The starting design was an antibody Fv modelled against a DUF4286 family protein from Bacteroidota, possibly just one domain of it. It sat across a helical stretch and the following loop, with VH making most of the contacts.

Target: MYIYNVTINIDETIHQEWLVWIENHIREMLATGRFLSARLIQVLVEEETGGVTYSIQYTADSRKSF

Starting Fv: VH: QVQLKQSGPGLVQPGGSLSITCTVSGFTLTSGSIHWVRQSPGKGLEWLGVITSDGLAGYNTPFTSRLSINKDNSKSQVFFKMNSLQSNDTAIYYCARIDFFRGMAMHYWGQGTLVTVSA VL: DIQMTQSPVILSVSPGERVSFSCRASQSVSNFLHWYQQRTNGSPRLLIKYATTLESGIPSRFSGSGSGTDFTLSINSVESEDIADYYCQQTLQSPWTFGAGTKLELK

Backbone model:
């Protein structure tokens, strides 16, 4: 089992719009049939530049799913 | 204005290959996904596959061995290629766009490309 | 795969009548159910997304209801421009699947 992780810091001014976008993007990634599941996780850290940090984790049963 | 324009109709001999270019305008290919759907008398509307904003392609199981979807973001073009066509592949082929800001429905469709596989 | 079953195959009505289109899923699709209209020689056109939400630019005489496995599209007063085929689609689970459609015609 493999985990593909993307970590991203989202500027506060686009945060709510990005949440709508990323939820649909995650579902499109699942629609490819390449991943078993996905999680969107807020990372509780203080960034020097501000913003909100997220980790997006996709699980797969093979490296070829990537 | 969002538009998807498909390359023109095709006549394909059995065992031949199909190539369709979907040219998009009014949005970027990195802001959403492009799906491919065909419509035939035998099977109606059939989902064929997707290319995501990141360029990852996925295919409906019956088509995995003979379908490829690619894109060129700088040219705003999506390329659909299918091999080994048979008479039951005769259909109208559509590209369609999902706007991730508006949900998971196909908001915009190309005009369709009629593909005829002659016996 | 999730099977989408539409009924009836054909609806024949007079202008101004109320009509309803049925769509059933073989397993729950939650609210990931969308309705499309396709006129003769046209591409599909999104009418309703997520079972109940009217797409921008679609007349208010169209409405959708249901969740889970049973869904309904309704036109409260049919107009001649509504002559078309109507399709439901689920987007909960890959592969995404469509119903076989219901044809609306005027008497």
């Amino acid at each position: 089992m493999y985990i593909y992780n993307v970590t991203i810091n989202i500027d506060e001014t686009i945060h709510q719009e990005w949440l709508v976008w990323i939820e649909n993007h995650i579902r499109e990634m699942l629609a490819t049939g390449r991943f078993l599941s996905a999680r969107l996780i807020q990372v509780l850290v203080e960034e020097e530049t501000g913003g909100v940090t997220y980790s997006i984790q996709y699980t797969a049963d093979s490296r070829k799913s990537f | 204005q969002v538009q998807l324009k498909q390359s023109g109709p095709g006549l394909v001999q059995p065992g031949g290959s199909l190539s369709i270019t979907c040219t998009v305008s009014g949005f970027t290919l990195t802001s959403g996904s492009i799906h491919w759907v065909r419509q035939s008398p035998g099977k109606g509307l059939e989902w064929l596959g997707v290319i995501t904003s990141d360029g990852l392609a996925g295919y409906n199981t019956p088509f995995t061995s003979r379908l490829s979807i690619n894109k060129d973001n700088s040219k705003s073009q999506v390329f659909f290629k299918m091999n080994s066509l048979q008479s039951n592949d005769t259909a109208i082929y559509y590209c369609a766009r999902i706007d991730f800001f508006r949900g998971m429905a196909m908001h915009y469709w190309g005009q369709g490309t009629l593909v005829t596989v002659s016996a | 795969d999730i099977q989408m079953t539409q009924s009836p195959v054909i609806l024949s009505v007079s202008p101004g009548e109320r009509v309803s289109f049925s769509c059933r899923a073989s397993q729950s699709v939650s609210n990931f159910l969308h309705w499309y209209q396709q006129r003769t020689n046209g591409s599909p056109r999104l009418l309703i997304k997520y079972a109940t939400t009217l797409e921008s630019g679609i007349p208010s005489r169209f409405s959708g209801s249901g969740s889970g496995t049973d869904f309904t599209l309704s036109i409260n007063s049919v107009e001649s421009e509504d002559i078309a085929d109507y399709y439901c689609q689920q987007t909960l689970q890959s592969p995404w699947t469509f119903g076989a459609g219901t044809k609306l015609e005027l008497k």

Numbering is sequential along each chain. Binder residues are marked VH or VL, and unmarked residues belong to the target. All structures, and the direction of every change in binding, were computed and never checked by experiment.

CDR-H3 lay against the helix around W21, N24 and R27, while VH S33 and VH H35 hydrogen-bonded to E28. CDR-H2 reached from H25 over M29 and T32 to R34, and CDR-L3 covered A31. Each variant was built on and compared with the template, the best design up to that point.

The first variant was VH T52->I + VH A57->P. The threonine had rested against M29, and the alanine had made a backbone hydrogen bond to R34. The pair came out ahead in the prediction and became the template. Isoleucine touched E28, M29 and T32, proline kept the R34 bond, and VH S53 gained a hydrogen bond to E28, though VH F101 lost contact with E17 and W21. Fuller nonpolar coverage and a stiffer CDR-H2 could both have contributed.

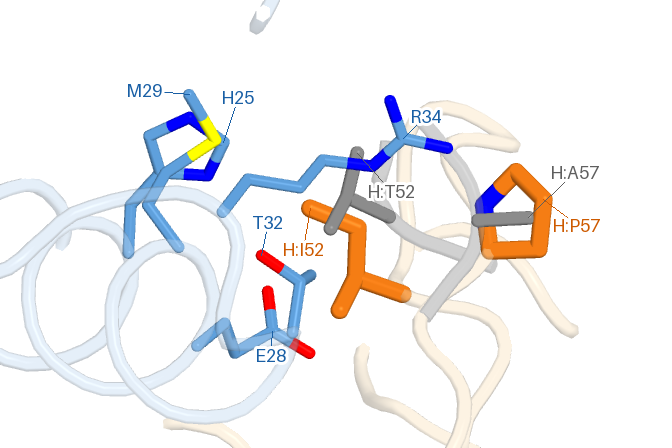
VH T52->I + VH A57->P near H25, E28, M29, T32 and R34, with old side chains in gray, new ones in orange and target residues in blue. In every panel, a dashed line is a polar contact in that particular model; only those that persist from model to model count as bonds in the text.

Next came VH L56->R + VL F32->Q, replacing a leucine that lay against M29 and R34 and a phenylalanine beside R27. This ranked lower. The arginine kept M29 but lost R34, and the glutamine only grazed R27. A positive charge probably made a poor neighbor for R34, although losing the aromatic ring may also have mattered.

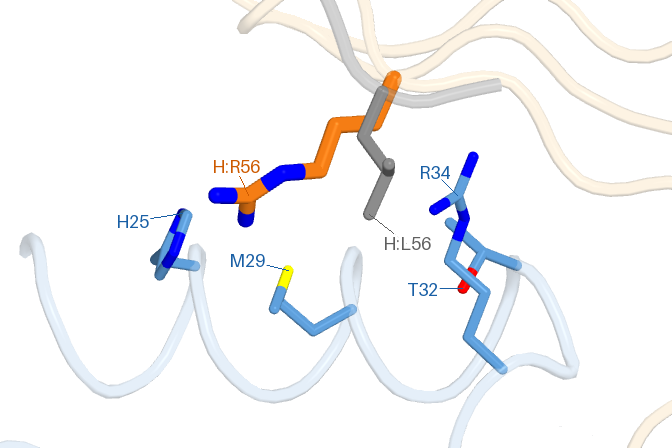
VH L56->R with M29 and R34, alongside H25 and T32.

In VH Y59->R + VL S94->D, the original tyrosine had only brushed T32, while the serine had touched A31 and hydrogen-bonded to its backbone. The variant scored far below the template and gave no reliable pose. Aspartate normally cannot donate a hydrogen bond and would be repelled by backbone carbonyls at a helix end, which is one possible explanation.

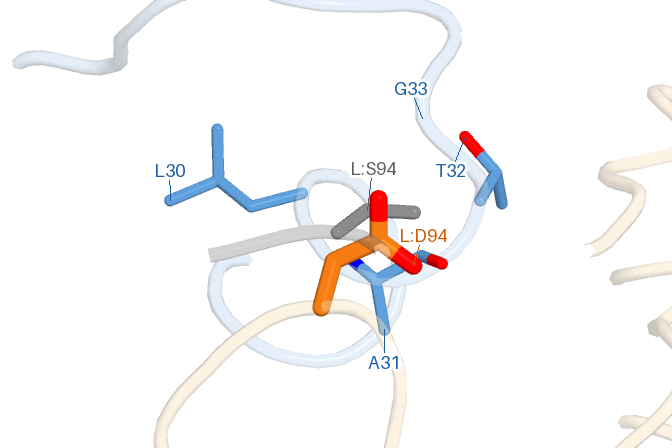
VL S94->D beside L30, A31, T32 and G33.

VH V50->I + VL F32->H changed a valine touching T32 and, again, the ring next to R27. The predicted ranking stayed about level, so the template was kept. Isoleucine reached A31 as well as T32, and histidine hydrogen-bonded to R27. These looked like tolerable exchanges, with the added contacts bringing no net benefit.

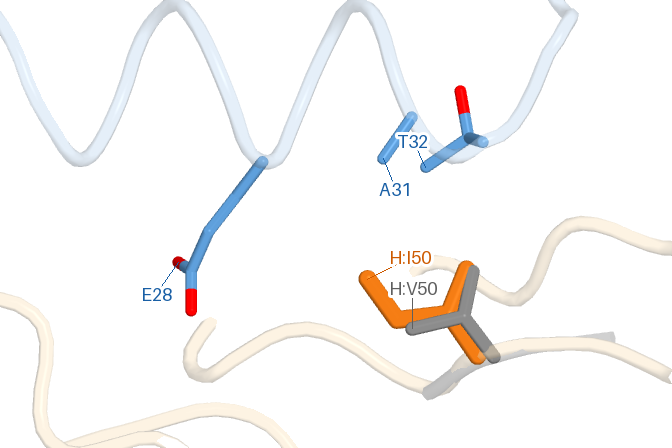
VH V50->I near E28, A31 and T32.

VH V50->L + VH S53->R altered the same valine and the serine bonded to E28. It came out behind in the prediction. Leucine spread over E28, A31 and T32, but VH I52 lost T32, and the arginine lay against W21 instead of bonding to E28. The differently branched leucine may have crowded its neighbor, so that touching more of the target did not mean fitting it better.

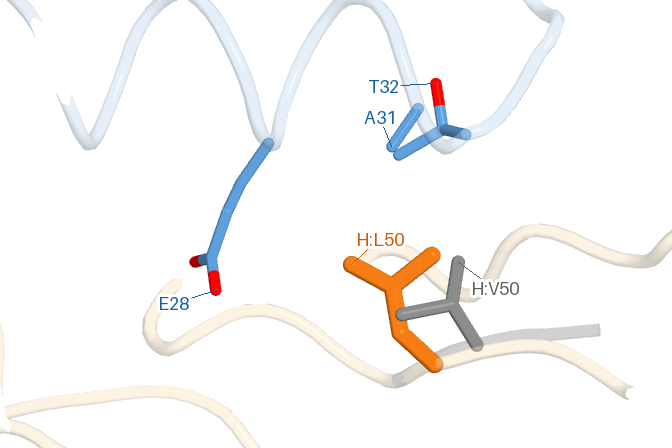
VH V50->L with E28, A31 and T32.

The arginine reappeared in VH S33->I + VH S53->R. Both serines had hydrogen-bonded to E28, and VH S33 had also rested against it. This variant ranked about even with the template and was not adopted. Isoleucine kept only the packing, while the arginine now made a salt bridge and a backbone hydrogen bond with E28. The new charge pair may simply have offset the lost serine bonds.

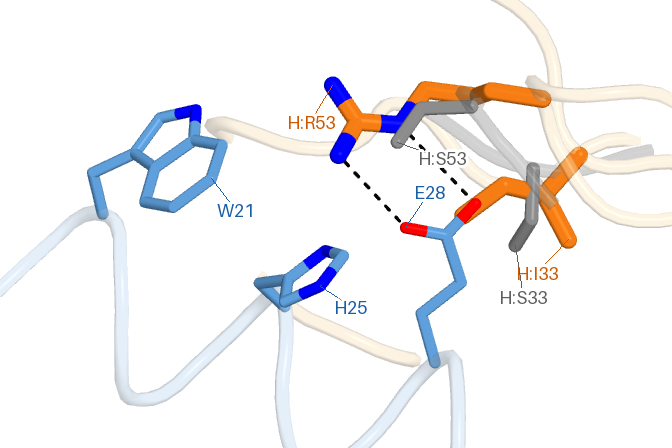
VH S33->I + VH S53->R around W21, H25 and E28.

VH S53->N + VH G58->H replaced the E28-bonded serine and a glycine at the fringe of T32. By the model, this design was far less likely to bind, and it could not be placed with confidence. The glycine site may have had no room for a ring, but there were no contacts to separate that from an effect of the asparagine.

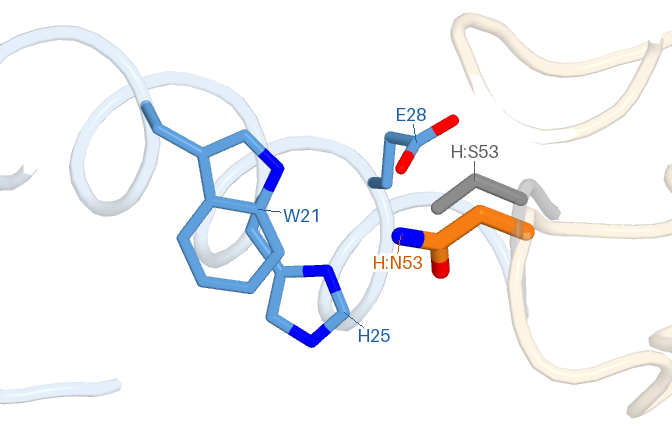
VH S53->N laid onto the template's pose, near W21, H25 and E28.

In VH I52->L + VH M104->L, the isoleucine had covered E28, M29 and T32, and the methionine R27 and E28. The result scored below the template. Both leucines kept those partners, and VH L104 added N24, but VH S53 lost its bond to E28 and VH F100 lost its contact there. Small differences in shape may have disturbed the fit around the glutamate.

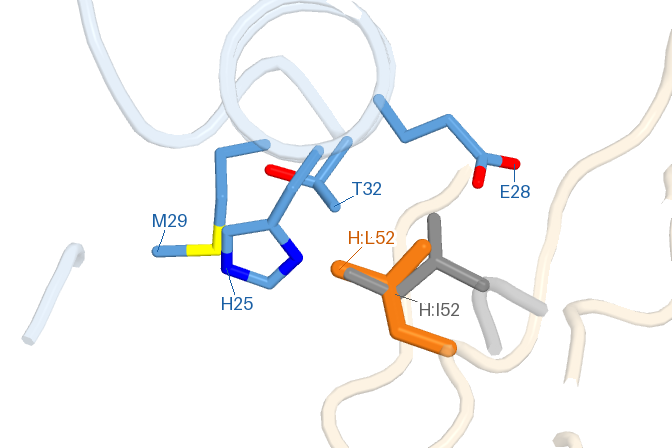
VH I52->L among H25, E28, M29 and T32.

VH S53->D + VH G58->P returned to the serine at E28 and the glycine skirting T32. It ranked far lower, with no dependable pose. Aspartate would have put a negative charge beside E28, and proline would have restricted the backbone where glycine left it free. Either could have been enough.

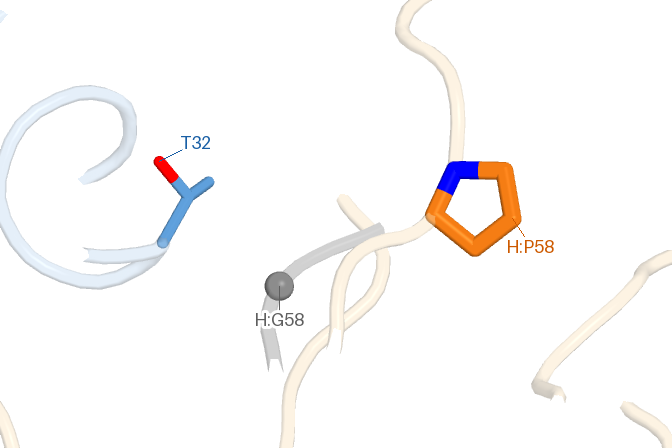
VH G58->P laid onto the template's pose, next to T32.

VH V50->K + VH M104->A exchanged the valine on T32 and the methionine along R27 and E28. The mutations were expected to reduce affinity sharply, and no convincing complex emerged. Lysine presumably brought a charge into a snug, largely nonpolar spot, while alanine removed most of a side chain that had lain against the helix.

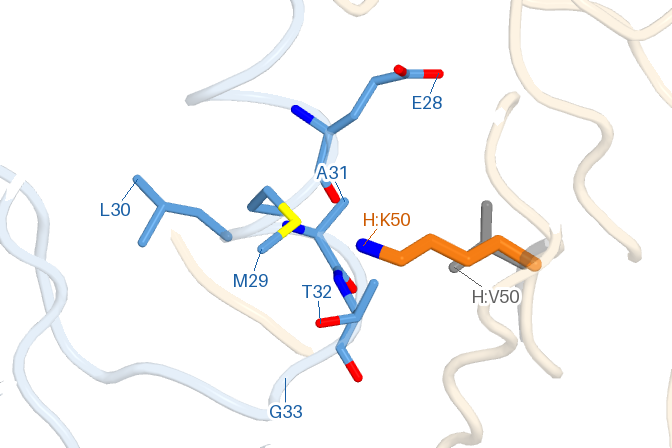
VH V50->K laid onto the template's pose, facing the stretch from E28 to G33.

The single mutation VH R102->G removed a CDR-H3 side chain that had no steady contact with the target. It came out far ahead in the prediction and became the new template. Glycine made no steady contact either, but VH F100 gained H25 and VH F101 regained W21. The benefit therefore seemed indirect, perhaps because glycine let the loop bend so that both rings settled onto the helix. Removing the positive charge may also have helped.

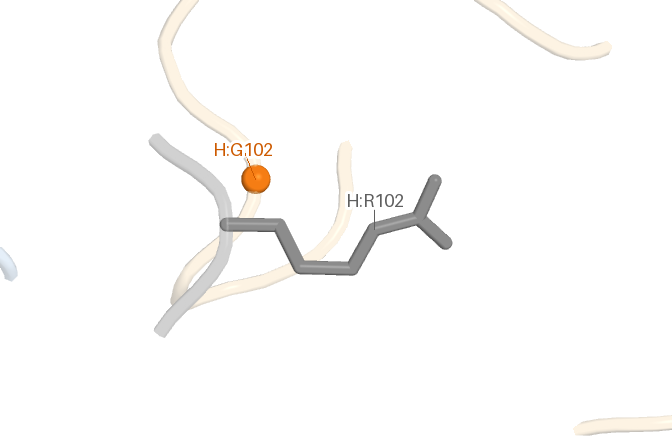
VH R102->G, with no target residue close enough to be drawn.

VH F101->L + VH G103->N changed a ring now resting on V20 and W21 and a glycine at the edge of R27. This variant ranked lower. Leucine only skimmed V20 and N24, asparagine found no lasting partner, and VH F100 came away from N24, H25 and E28. The loop apparently sat less well without the ring, the glycine, or both.

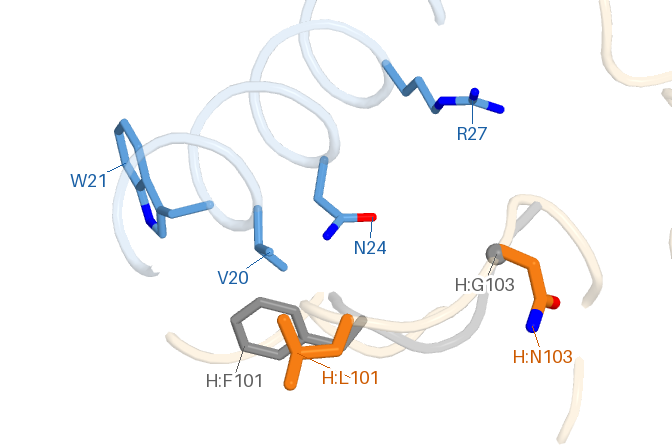
VH F101->L + VH G103->N near V20, W21, N24 and R27.

In VH L56->I + VH F100->Y, the leucine had touched M29 and R34, and the phenylalanine W21, N24, H25 and E28. The pair scored far below the template. Isoleucine kept the leucine's partners. Tyrosine hydrogen-bonded to W21 and, through the backbone, to N24, but no longer touched H25 or E28, and VH S53 lost its backbone bond to E28. Accommodating the hydroxyl may have pulled the ring out of place, though the isoleucine could have shared the blame.

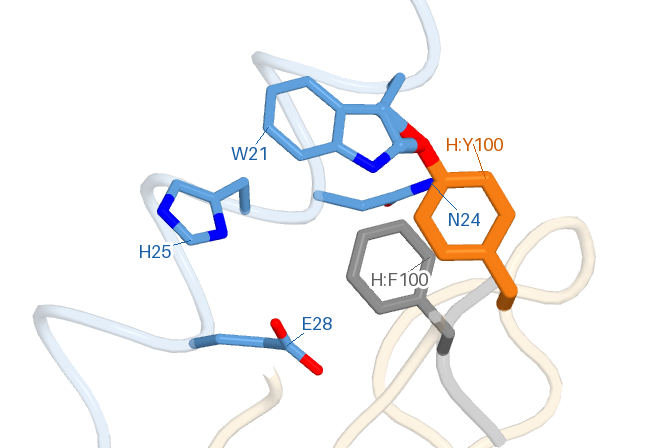
VH F100->Y with W21, N24, H25 and E28.

VL W96->F shrank the aromatic residue over A31. The model judged this design less likely to bind. Phenylalanine still touched A31, and a few contacts appeared elsewhere, so the contacts alone did not explain the drop. The larger indole may have better filled the space between the alanine and the two variable domains.

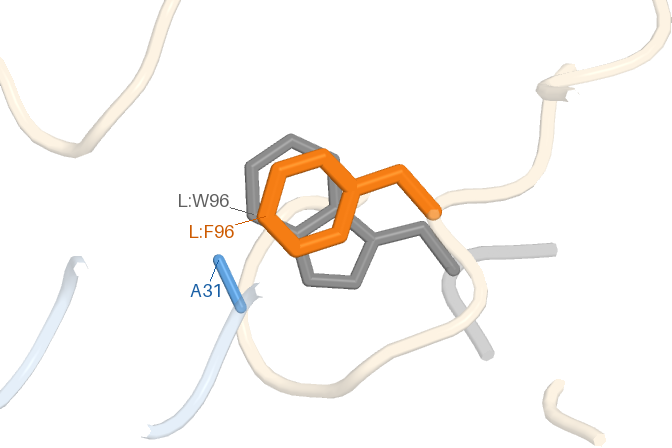
VL W96->F against A31.

VH S33->F replaced a serine that, in the current template, only just reached E28. It fell far behind in the prediction and yielded no trustworthy pose. Since isoleucine had been accepted here alongside VH S53->R, the likelier problem was the ring's bulk rather than the missing hydroxyl.

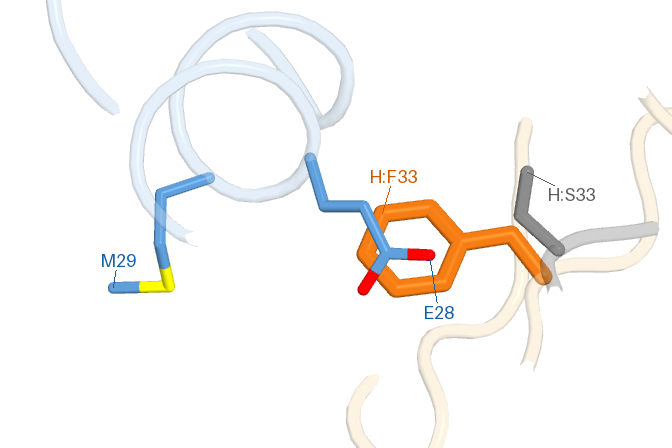
VH S33->F laid onto the template's pose, near E28 and M29.

VH P57->V swapped out the proline whose backbone bonded to R34. It was expected to reduce affinity. The bond survived, but over in CDR-H3, VH F100 lost H25 and E28 and VH F101 lost W21. This suggested that proline helped by holding CDR-H2 in shape, and with it the seating of the whole Fv.

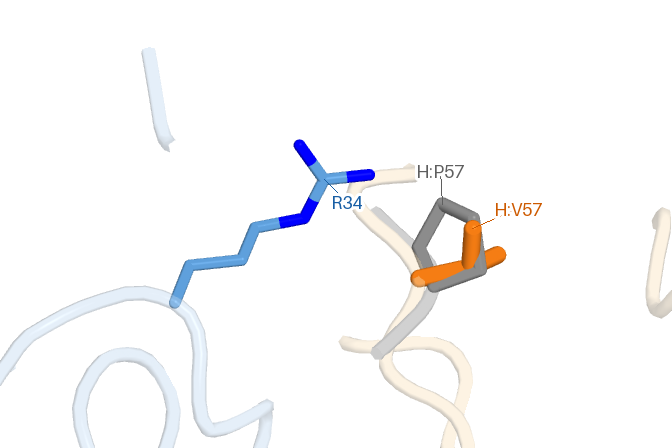
VH P57->V beside R34.

VH L29->Y + VH F101->Y combined a CDR-H1 position with no steady target contact and the ring on V20 and W21. This ranked higher and took over as the template. VH Y29 stayed off the target, while VH Y101 kept both partners and added N24. The broader contact was a plausible reason, but an indirect effect through CDR-H1 could not be excluded.

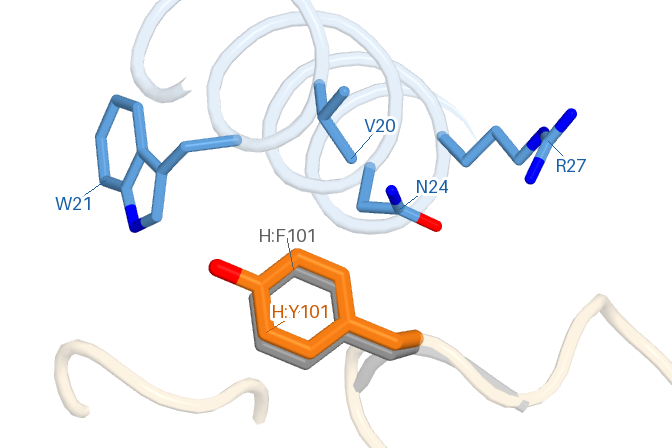
VH F101->Y near V20, W21, N24 and R27.

In VH S53->E + VH P57->L, the serine had hydrogen-bonded to E28 and the proline's backbone to R34. The variant scored far below the template, and the pose shifted. Leucine retained the R34 bond, but glutamate left E28 and barely reached W21, while VH F100 lost N24, H25 and E28. Repulsion from E28 would fit the earlier aspartate result, and losing the proline probably added to the cost.

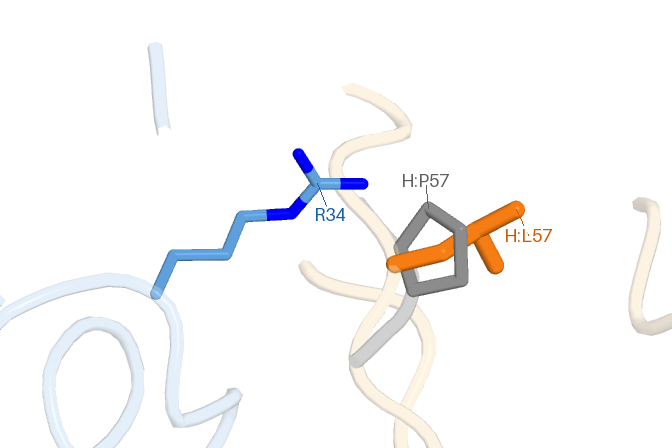
VH P57->L next to R34.

The best design overall carried VH L29->Y + VH T52->I + VH A57->P + VH F101->Y + VH R102->G, with VL unchanged. It ranked far higher than the start, and its predicted interface was confident.

Final Fv: VH: QVQLKQSGPGLVQPGGSLSITCTVSGFTYTSGSIHWVRQSPGKGLEWLGVIISDGLPGYNTPFTSRLSINKDNSKSQVFFKMNSLQSNDTAIYYCARIDFYGGMAMHYWGQGTLVTVSA VL: DIQMTQSPVILSVSPGERVSFSCRASQSVSNFLHWYQQRTNGSPRLLIKYATTLESGIPSRFSGSGSGTDFTLSINSVESEDIADYYCQQTLQSPWTFGAGTKLELK

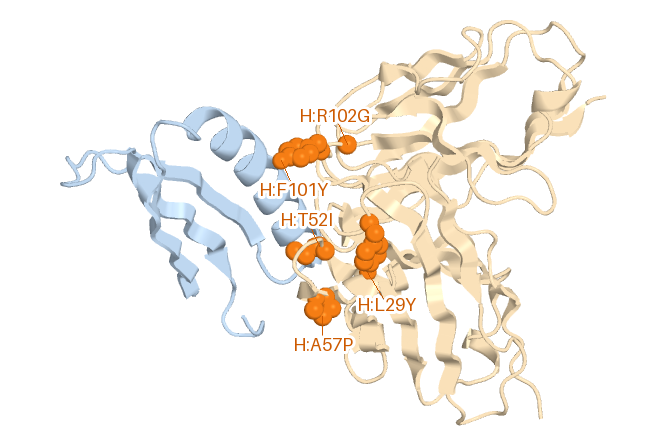
The final complex, with the target in pale blue, the binder in pale orange and side chains that differ from the start as orange spheres.

For this target, the predictions favored aromatic rings along the helix: phenylalanine at VH 100 against W21, N24, H25 and E28, and tyrosine at VH 101 over V20, W21 and N24. Glycine at VH 102 gave the clearest single gain, and VH M104 remained against R27. At E28, they favored a hydrogen bond donor such as VH S53. From M29 to R34, they favored close nonpolar packing by VH V50, VH I52 and VH L56, with proline at VH 57 making the backbone bond to R34. A31 was covered by VL W96, with VL S94 bonded to its backbone.

On their own, phenylalanine at VH 33 or VL 96 and valine at VH 57 were disfavored. Acidic residues at VH 53 or VL 94, positive charges at VH 50 or VH 56, tyrosine at VH 100 and replacements for the glycines at VH 58 and VH 103 also looked worth avoiding, though each was tried only alongside another mutation.